User: The target is a DUF3224 domain-containing protein.

Target sequence: MKSPRRLTQALATVCATVLFTTTLASCGDPAEITTLQVDVLLESVAKKLHKIGPSDRSLYGSNHLIGVGTMADEKVDVEMQATVDYIAGSGEINGFITFTFDDGSVIGVRMVNGSAVAKTDTTSARFFSLLSVIDGTDGYIGIQGRGTFTGERIDAIGGAVQSRFVLRVER

Starting minibinder: GKIALLELEVKLNEALQEYFAAKAEVEKGGSPYKQKESKNKLQAKFLDQIEKLLKEYKGKGVTEEEQNKARLKSMAKLDQ

The two are predicted to dock like this:
């Protein structure tokens, strides 16, 4: 219980402080990080929701949502293809978002650890997900990055989602 | 500014530590279905705490870009 943890703790205290000061000077120039952001009202164009198992509160389904916003001062079409796995209106969401710009260029992202959180009335919800950039086309070839999705649905499941996508990217 | 951003980051980390402590308790027992329901509630609480803190600190001069960075940083730790 006492020997290896005490030794490791003492060493880590001294060495870790010194090591953190050296990393920035040796890195090459990073690619420029650009923030791409859009607020968009996503509306469902196709959905299927099914009761699952013994509970009338468990739902699984798919939802295909679209909307239009502005990202980087350009019109962007936003498309979400998602699955949902709910207990009482809360649970996992998974899926993909495509941003199509007016010039035809595209950025694709996937949800990571997506979640829906029912409000007290259990019909409305808030949504939250990490995003990971999959790929892009044209001026976005080679794009990499991460981001967040946040959203709110005031109406019942399948209603419109007031959404914000924020991507921190480099190319 | 800078002092407010540091305070926000401390409070976000406190919320995250509370989330992980509660998640560990949920994982000690119960059926997979009950664990899933409990984890959904814990994640709901954590997400709500994040948004409340971000709203509070917007009024204290934390910029929208700083909020976006803090949200991403906090959310990324959920993958731990």
């Amino acid at each position: 219980m006492k020997s290896p943890r005490r030794l490791t703790q003492a060493l880590a205290t001294v060495c870790a402080t010194v090591l953190f000061t050296t990393t920035l000077a040796s890195c090459g120039d990073p690619a420029e990080i650009t923030t791409l952001q859009v607020d968009v009202l996503l509306e469902s164009v196709a959905k299927k929701l099914h009761k699952i198992g013994p509970s009338d509160r468990s739902l699984y389904g798919s939802n295909h949502l679209i909307g239009v916003g502005t990202m980087a001062d350009e019109k962007v079409d936003v498309e979400m293809q998602a699955t949902v796995d709910y207990i009482a209106g809360s649970g996992e969401i998974n899926g993909f978002i495509t941003f199509t710009f007016d010039d035809g260029s595209v950025i694709g992202v996937r949800m990571v650890n997506g979640s829906a959180v029912a409000k007290t009335d259990t019909t409305s919800a808030r949504f939250f997900s990490l995003l990971s950039v999959i790929d892009g086309t044209d001026g976005y070839i080679g794009i990499q990055g991460r981001g967040t999705f946040t959203g709110e649905r005031i109406d019942a499941i399948g209603g419109a989602v007031q959404s914000r996508f924020v991507l921190r990217v480099e190319r | 500014g800078k002092i407010a951003l540091l305070e926000l980051e401390v409070k976000l980390n406190e919320a995250l530590q509370e989330y992980f402590a509660a998640k560990a308790e949920v994982e000690k027992g119960g059926s997979p279905y009950k664990q899933k329901e409990s984890k959904n509630k814990l994640q709901a609480k954590f997400l709500d705490q994040i948004e409340k803190l971000l709203k509070e600190y917007k009024g204290k001069g934390v910029t929208e870009e700083e909020q976006n960075k803090a949200r991403l940083k906090s959310m990324a730790k959920l993958d731990q």

All structures and changes in binding here are predicted, not measured.

The binder's L47, in helix 2, rests against the target's F128. Does L47M weaken or strengthen binding?

Advisor: Neither; predicted binding is steady. Methionine also reaches the target's V117, R126 and F127, but to no evident benefit, so L47 stays.

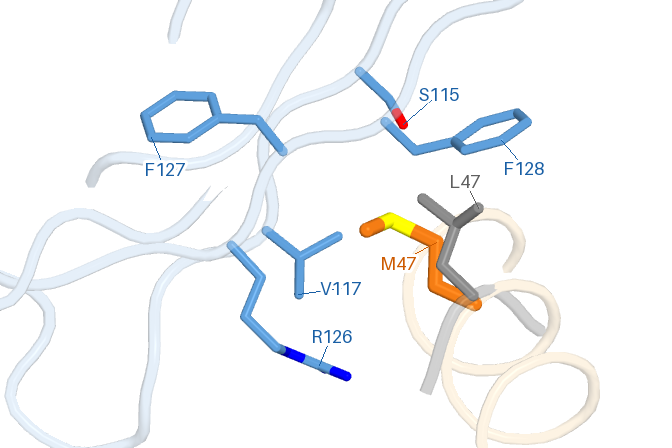
L47M beside target V117, R126, F127 and F128, with the old side chain gray, the new one orange and target residues blue. In every panel, a dashed line is a polar contact in that particular model; the text follows the consensus of the predictions, so the two can differ.

User: In binder helix 3, L72 touches target R146, G147 and T148, while M75 touches target F128, S129 and L130. Does L72E/M75L make a better or a worse binder?

Advisor: A better one, by prediction, and it becomes the best design so far. E72 forms salt bridges with target R146 and R168, and L75 lies against target L130 and T148. Pairing an acid with the arginines probably helps, though this trial does not separate the substitutions.

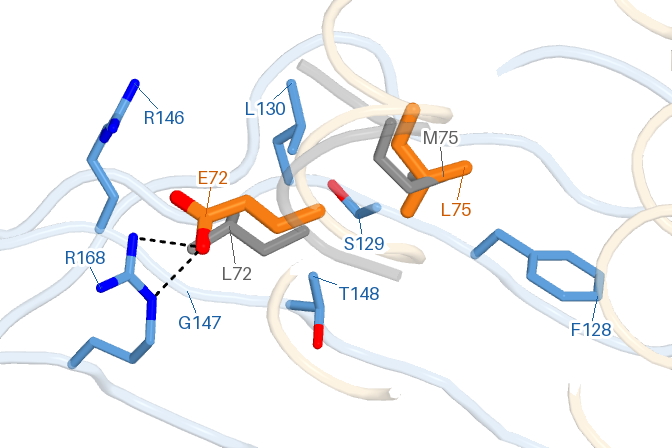
L72E/M75L with target L130, R146, T148 and R168.

User: Binder L47 contacts target F128, and E65 in helix 3 hydrogen-bonds to target T35. L47V/E65H would impair recognition. True?

Advisor: True, recognition is predicted to suffer, so neither is kept. V47 still meets F128, but H65 only grazes T35. The lost hydrogen bond or the shorter side chain at 47 could be responsible.

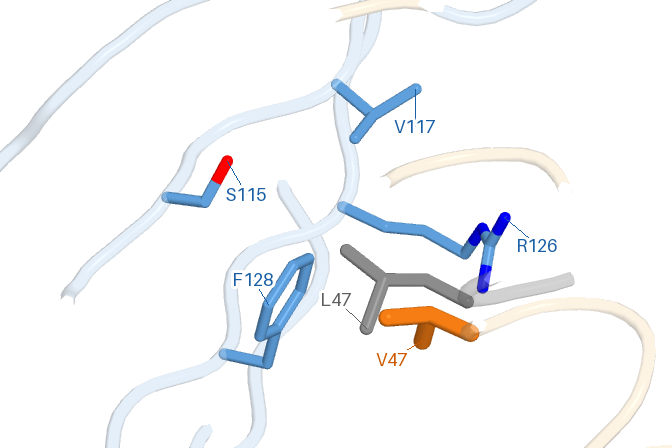
L47V with target V117, R126 and F128.

User: D48 in binder helix 2 makes a salt bridge with target R126. Does D48L weaken or strengthen binding?

Advisor: It strengthens predicted binding greatly and is carried forward. Leucine gives up the salt bridge to nestle against target V117 and R126. This spot seems to prefer nonpolar contact, which both valine and the hydrocarbon stem of arginine can offer.

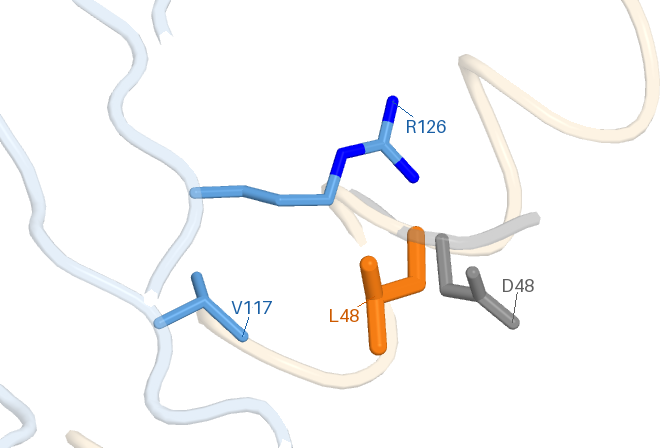
D48L with target V117 and R126.

User: Binder L48 now sits on that pair, and D79 in helix 3 hydrogen-bonds to target N113. Is the binder better or worse with L48E/D79N?

Advisor: Worse, as modelled, and both are dropped. N79 keeps the hydrogen bond, while E48 touches target V117 and restores the salt bridge to R126. This fits a preference for leucine over an acid at 48, although D79N may contribute.

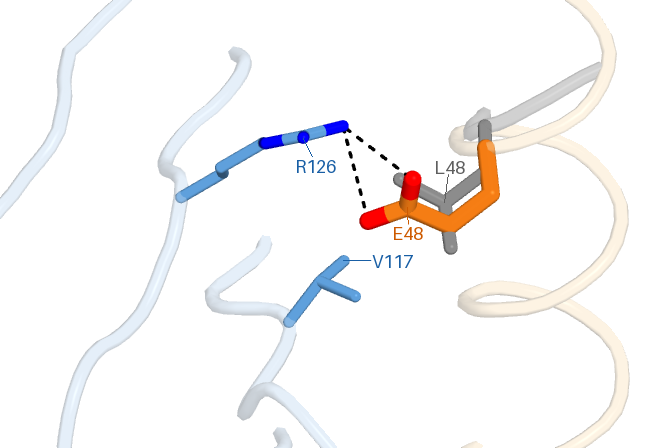
L48E with target V117 and R126.

User: In binder helix 2, A44 touches target V117, and L48 touches V117 and R126. Is it true that A44L/L48D would impair recognition?

Advisor: Yes, the predicted loss is large, and the pair is discarded. The binder cannot be placed reliably, so there are no new contacts to interpret. Undoing D48L may be explanation enough; whether leucine at 44 also crowds the interface remains open.

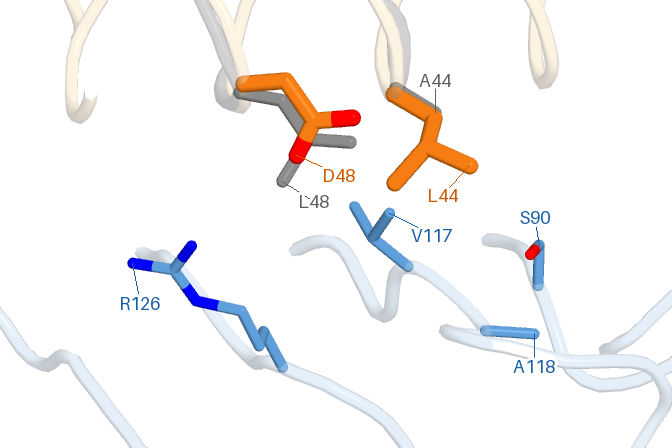
A44L/L48D laid onto the earlier design's pose, with target S90, V117, A118 and R126.

User: Y33 in binder helix 2 leans on target I87, and binder L75 on target S129, L130 and T148. Does Y33I/L75F weaken or strengthen binding?

Advisor: Neither; computed binding holds level, and the best design so far stands. I33 still meets I87, and F75 extends to target F128 and T150. Both positions appear to tolerate another hydrophobic side chain, unless opposite effects cancel.

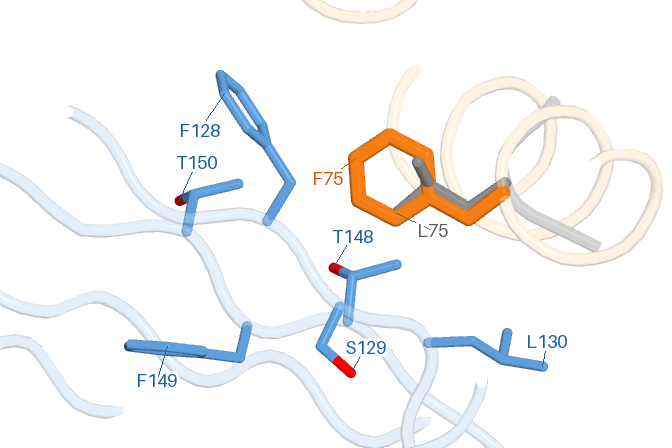
L75F with target F128, S129, L130, T148 and T150.

User: E37 in binder helix 2 forms a salt bridge with target R57 and touches target I87. Does E37L give a better or a worse binder?

Advisor: A worse one, in the prediction, so E37 stays. Leucine keeps the I87 contact but cannot pair with R57, which suggests that the charge matters here.

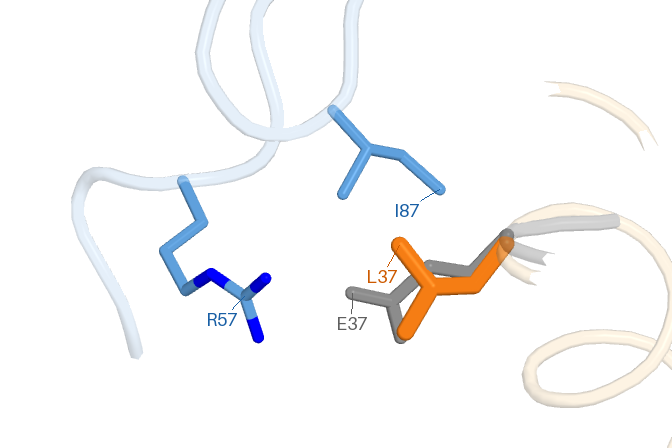
E37L with target R57 and I87.

User: Q43 in binder helix 2 hydrogen-bonds to target S115. Q43R would impair recognition. True?

Advisor: Not true; recognition is expected to stay steady. Arginine keeps that bond and adds one to the backbone of target N113, perhaps offset by the cost of ordering a long side chain. Q43 remains.

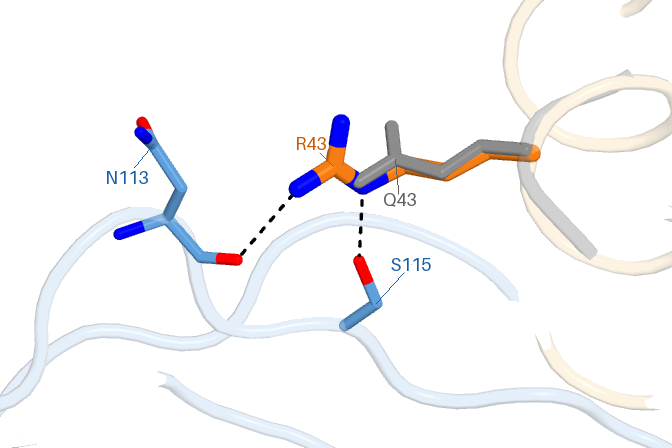
Q43R with target N113 and S115.

User: E51 in binder helix 2 lies against target R126 and F128. Does E51D weaken or strengthen binding?

Advisor: It weakens predicted binding and is not kept. D51 still touches F128 and forms a salt bridge with R126, but binder K55 now sits near that arginine's like charge. This repulsion, or reduced packing from the shorter side chain, may outweigh the new bridge.

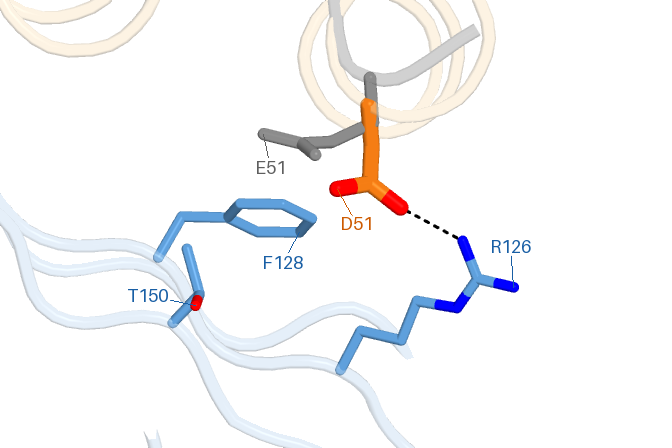
E51D with target R126, F128 and T150.

User: Binder Y33 touches target I87, while binder E72 bridges target R146 and R168 and touches T148. Is Y33D/E72L a better or a worse binder?

Advisor: It is predicted to be worse, so Y33 and E72 stay. D33 has no stable target contact, and L72 lies against target L130, R146, G147 and T148 without the salt bridges. Either loss could explain the decline.

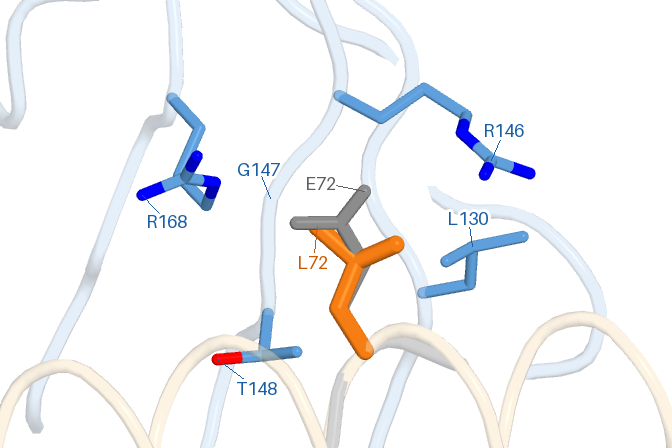
E72L, with the old binder laid onto the new pose, beside target L130, R146, T148 and R168.

User: Consider binder Q43 and its hydrogen bond to target S115 again. Is it true that Q43Y would impair recognition?

Advisor: No, modelled recognition is about the same, and Q43 is retained. Tyrosine rests on target N113 and S115 and hydrogen-bonds to the N113 backbone. With glutamine, arginine and tyrosine all comparable, the position looks permissive.

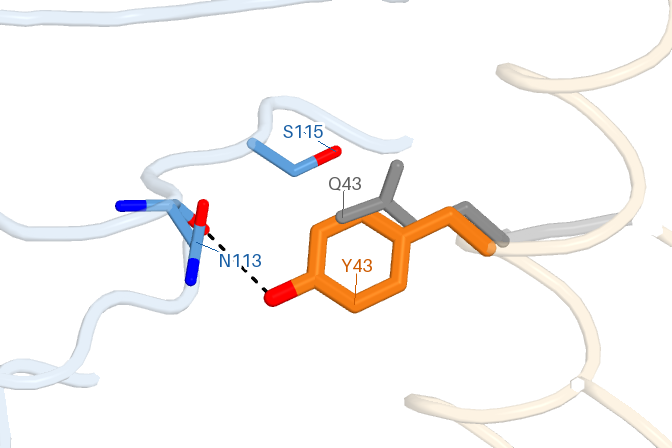
Q43Y with target N113 and S115.

User: N40 in binder helix 2 only brushes target I87, S90 and G91, and A76 in helix 3 touches target L130. Does N40L/A76Y weaken or strengthen binding?

Advisor: It weakens computed binding, and neither is adopted. L40 settles against I87 and G91, and Y76 stays on L130, while binder R71 loses contact with target T148. The added bulk may disturb the fit, but the contacts give no clear explanation.

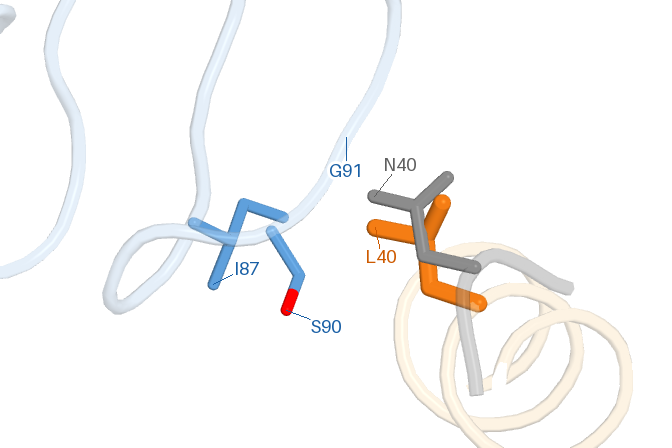
N40L with target I87, S90 and G91.

User: In binder helix 3, K69 lies against the similarly charged target R168, and K73 has no lasting target contact. Does K69I/K73D make the binder better or worse?

Advisor: Better, by prediction, making this the best design so far. I69 touches R168 without a positive charge, and D73 gains a salt bridge with target R146. Less repulsion and more attraction plausibly both help, though neither substitution is tested alone.

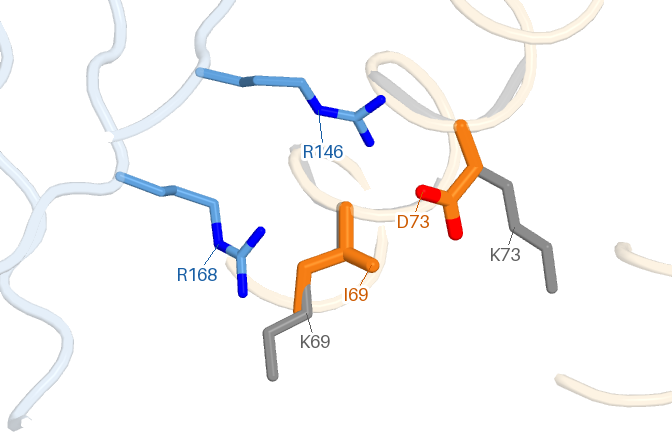
K69I/K73D with target R146 and R168.

User: Binder I69 rests on target R168, and binder E72 pairs with target R146 and R168. I69D/E72D would impair recognition. True?

Advisor: True, predicted recognition falls sharply, and both are rejected. The binder shifts, D69 hardly reaches R168, and D72 touches target L130 and T148 with no salt bridges. Binder Y33 also loses target I87, and binder L48 loses target R126. Negative charge alone seems insufficient here; reach and packing probably matter too.

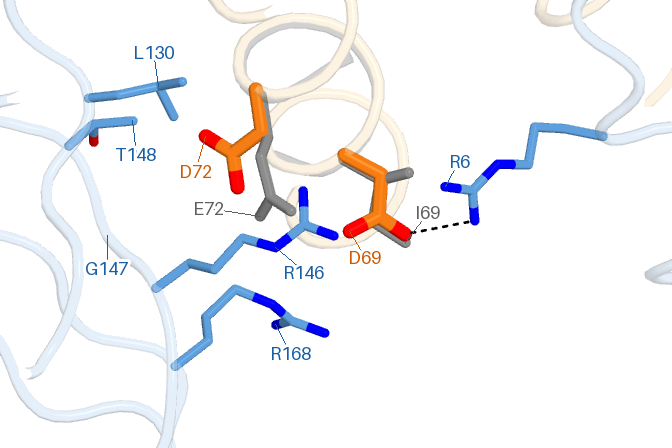
I69D/E72D, with the old binder laid onto the new pose, beside target L130, R146, T148 and R168.

User: Which design is best overall?

Advisor: The one carrying D48L/K69I/L72E/K73D/M75L. It is predicted to bind far better than the start, with a confidently modelled interface.

Final sequence: GKIALLELEVKLNEALQEYFAAKAEVEKGGSPYKQKESKNKLQAKFLLQIEKLLKEYKGKGVTEEEQNIAREDSLAKLDQ

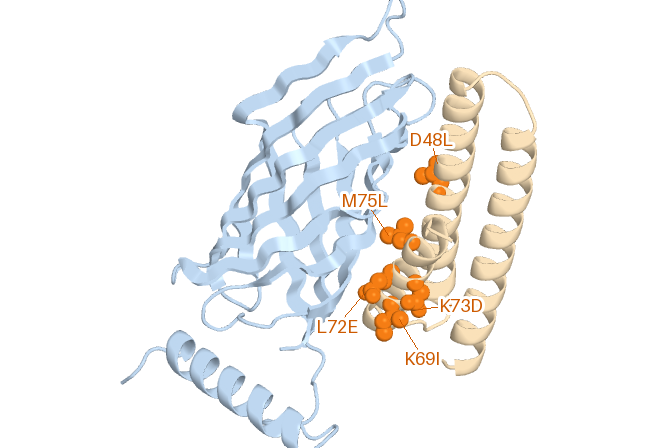
The final complex, with the target pale blue, the binder pale orange and side chains that differ from the start as orange spheres.

User: What does this target want from a binder?

Advisor: The predictions favor a nonpolar center flanked by matched charges. On binder helix 2, the clearest preference is leucine at 48, against target V117 and R126, with binder A44 and L47 packing nearby. Glutamate is favored at 37, pairing with target R57, and over aspartate at 51, against target F128. Binder Y33 covers target I87, and binder K36, never varied, pairs with target D85. Position 43 accepts several hydrogen-bonding side chains.

On helix 3, where the evidence comes from paired substitutions, the predictions favor glutamate at 72, aspartate at 73 and isoleucine at 69, facing target R146 and R168. Leucine or phenylalanine at 75 suits the surface around target L130.

They disfavor acids at 48, shortening E51 and replacing E37 with leucine. With less certainty, they also disfavor aspartate at 33, 69 or 72, and extra bulk at 40 and 76 together. An added contact or salt bridge does not by itself improve predicted binding.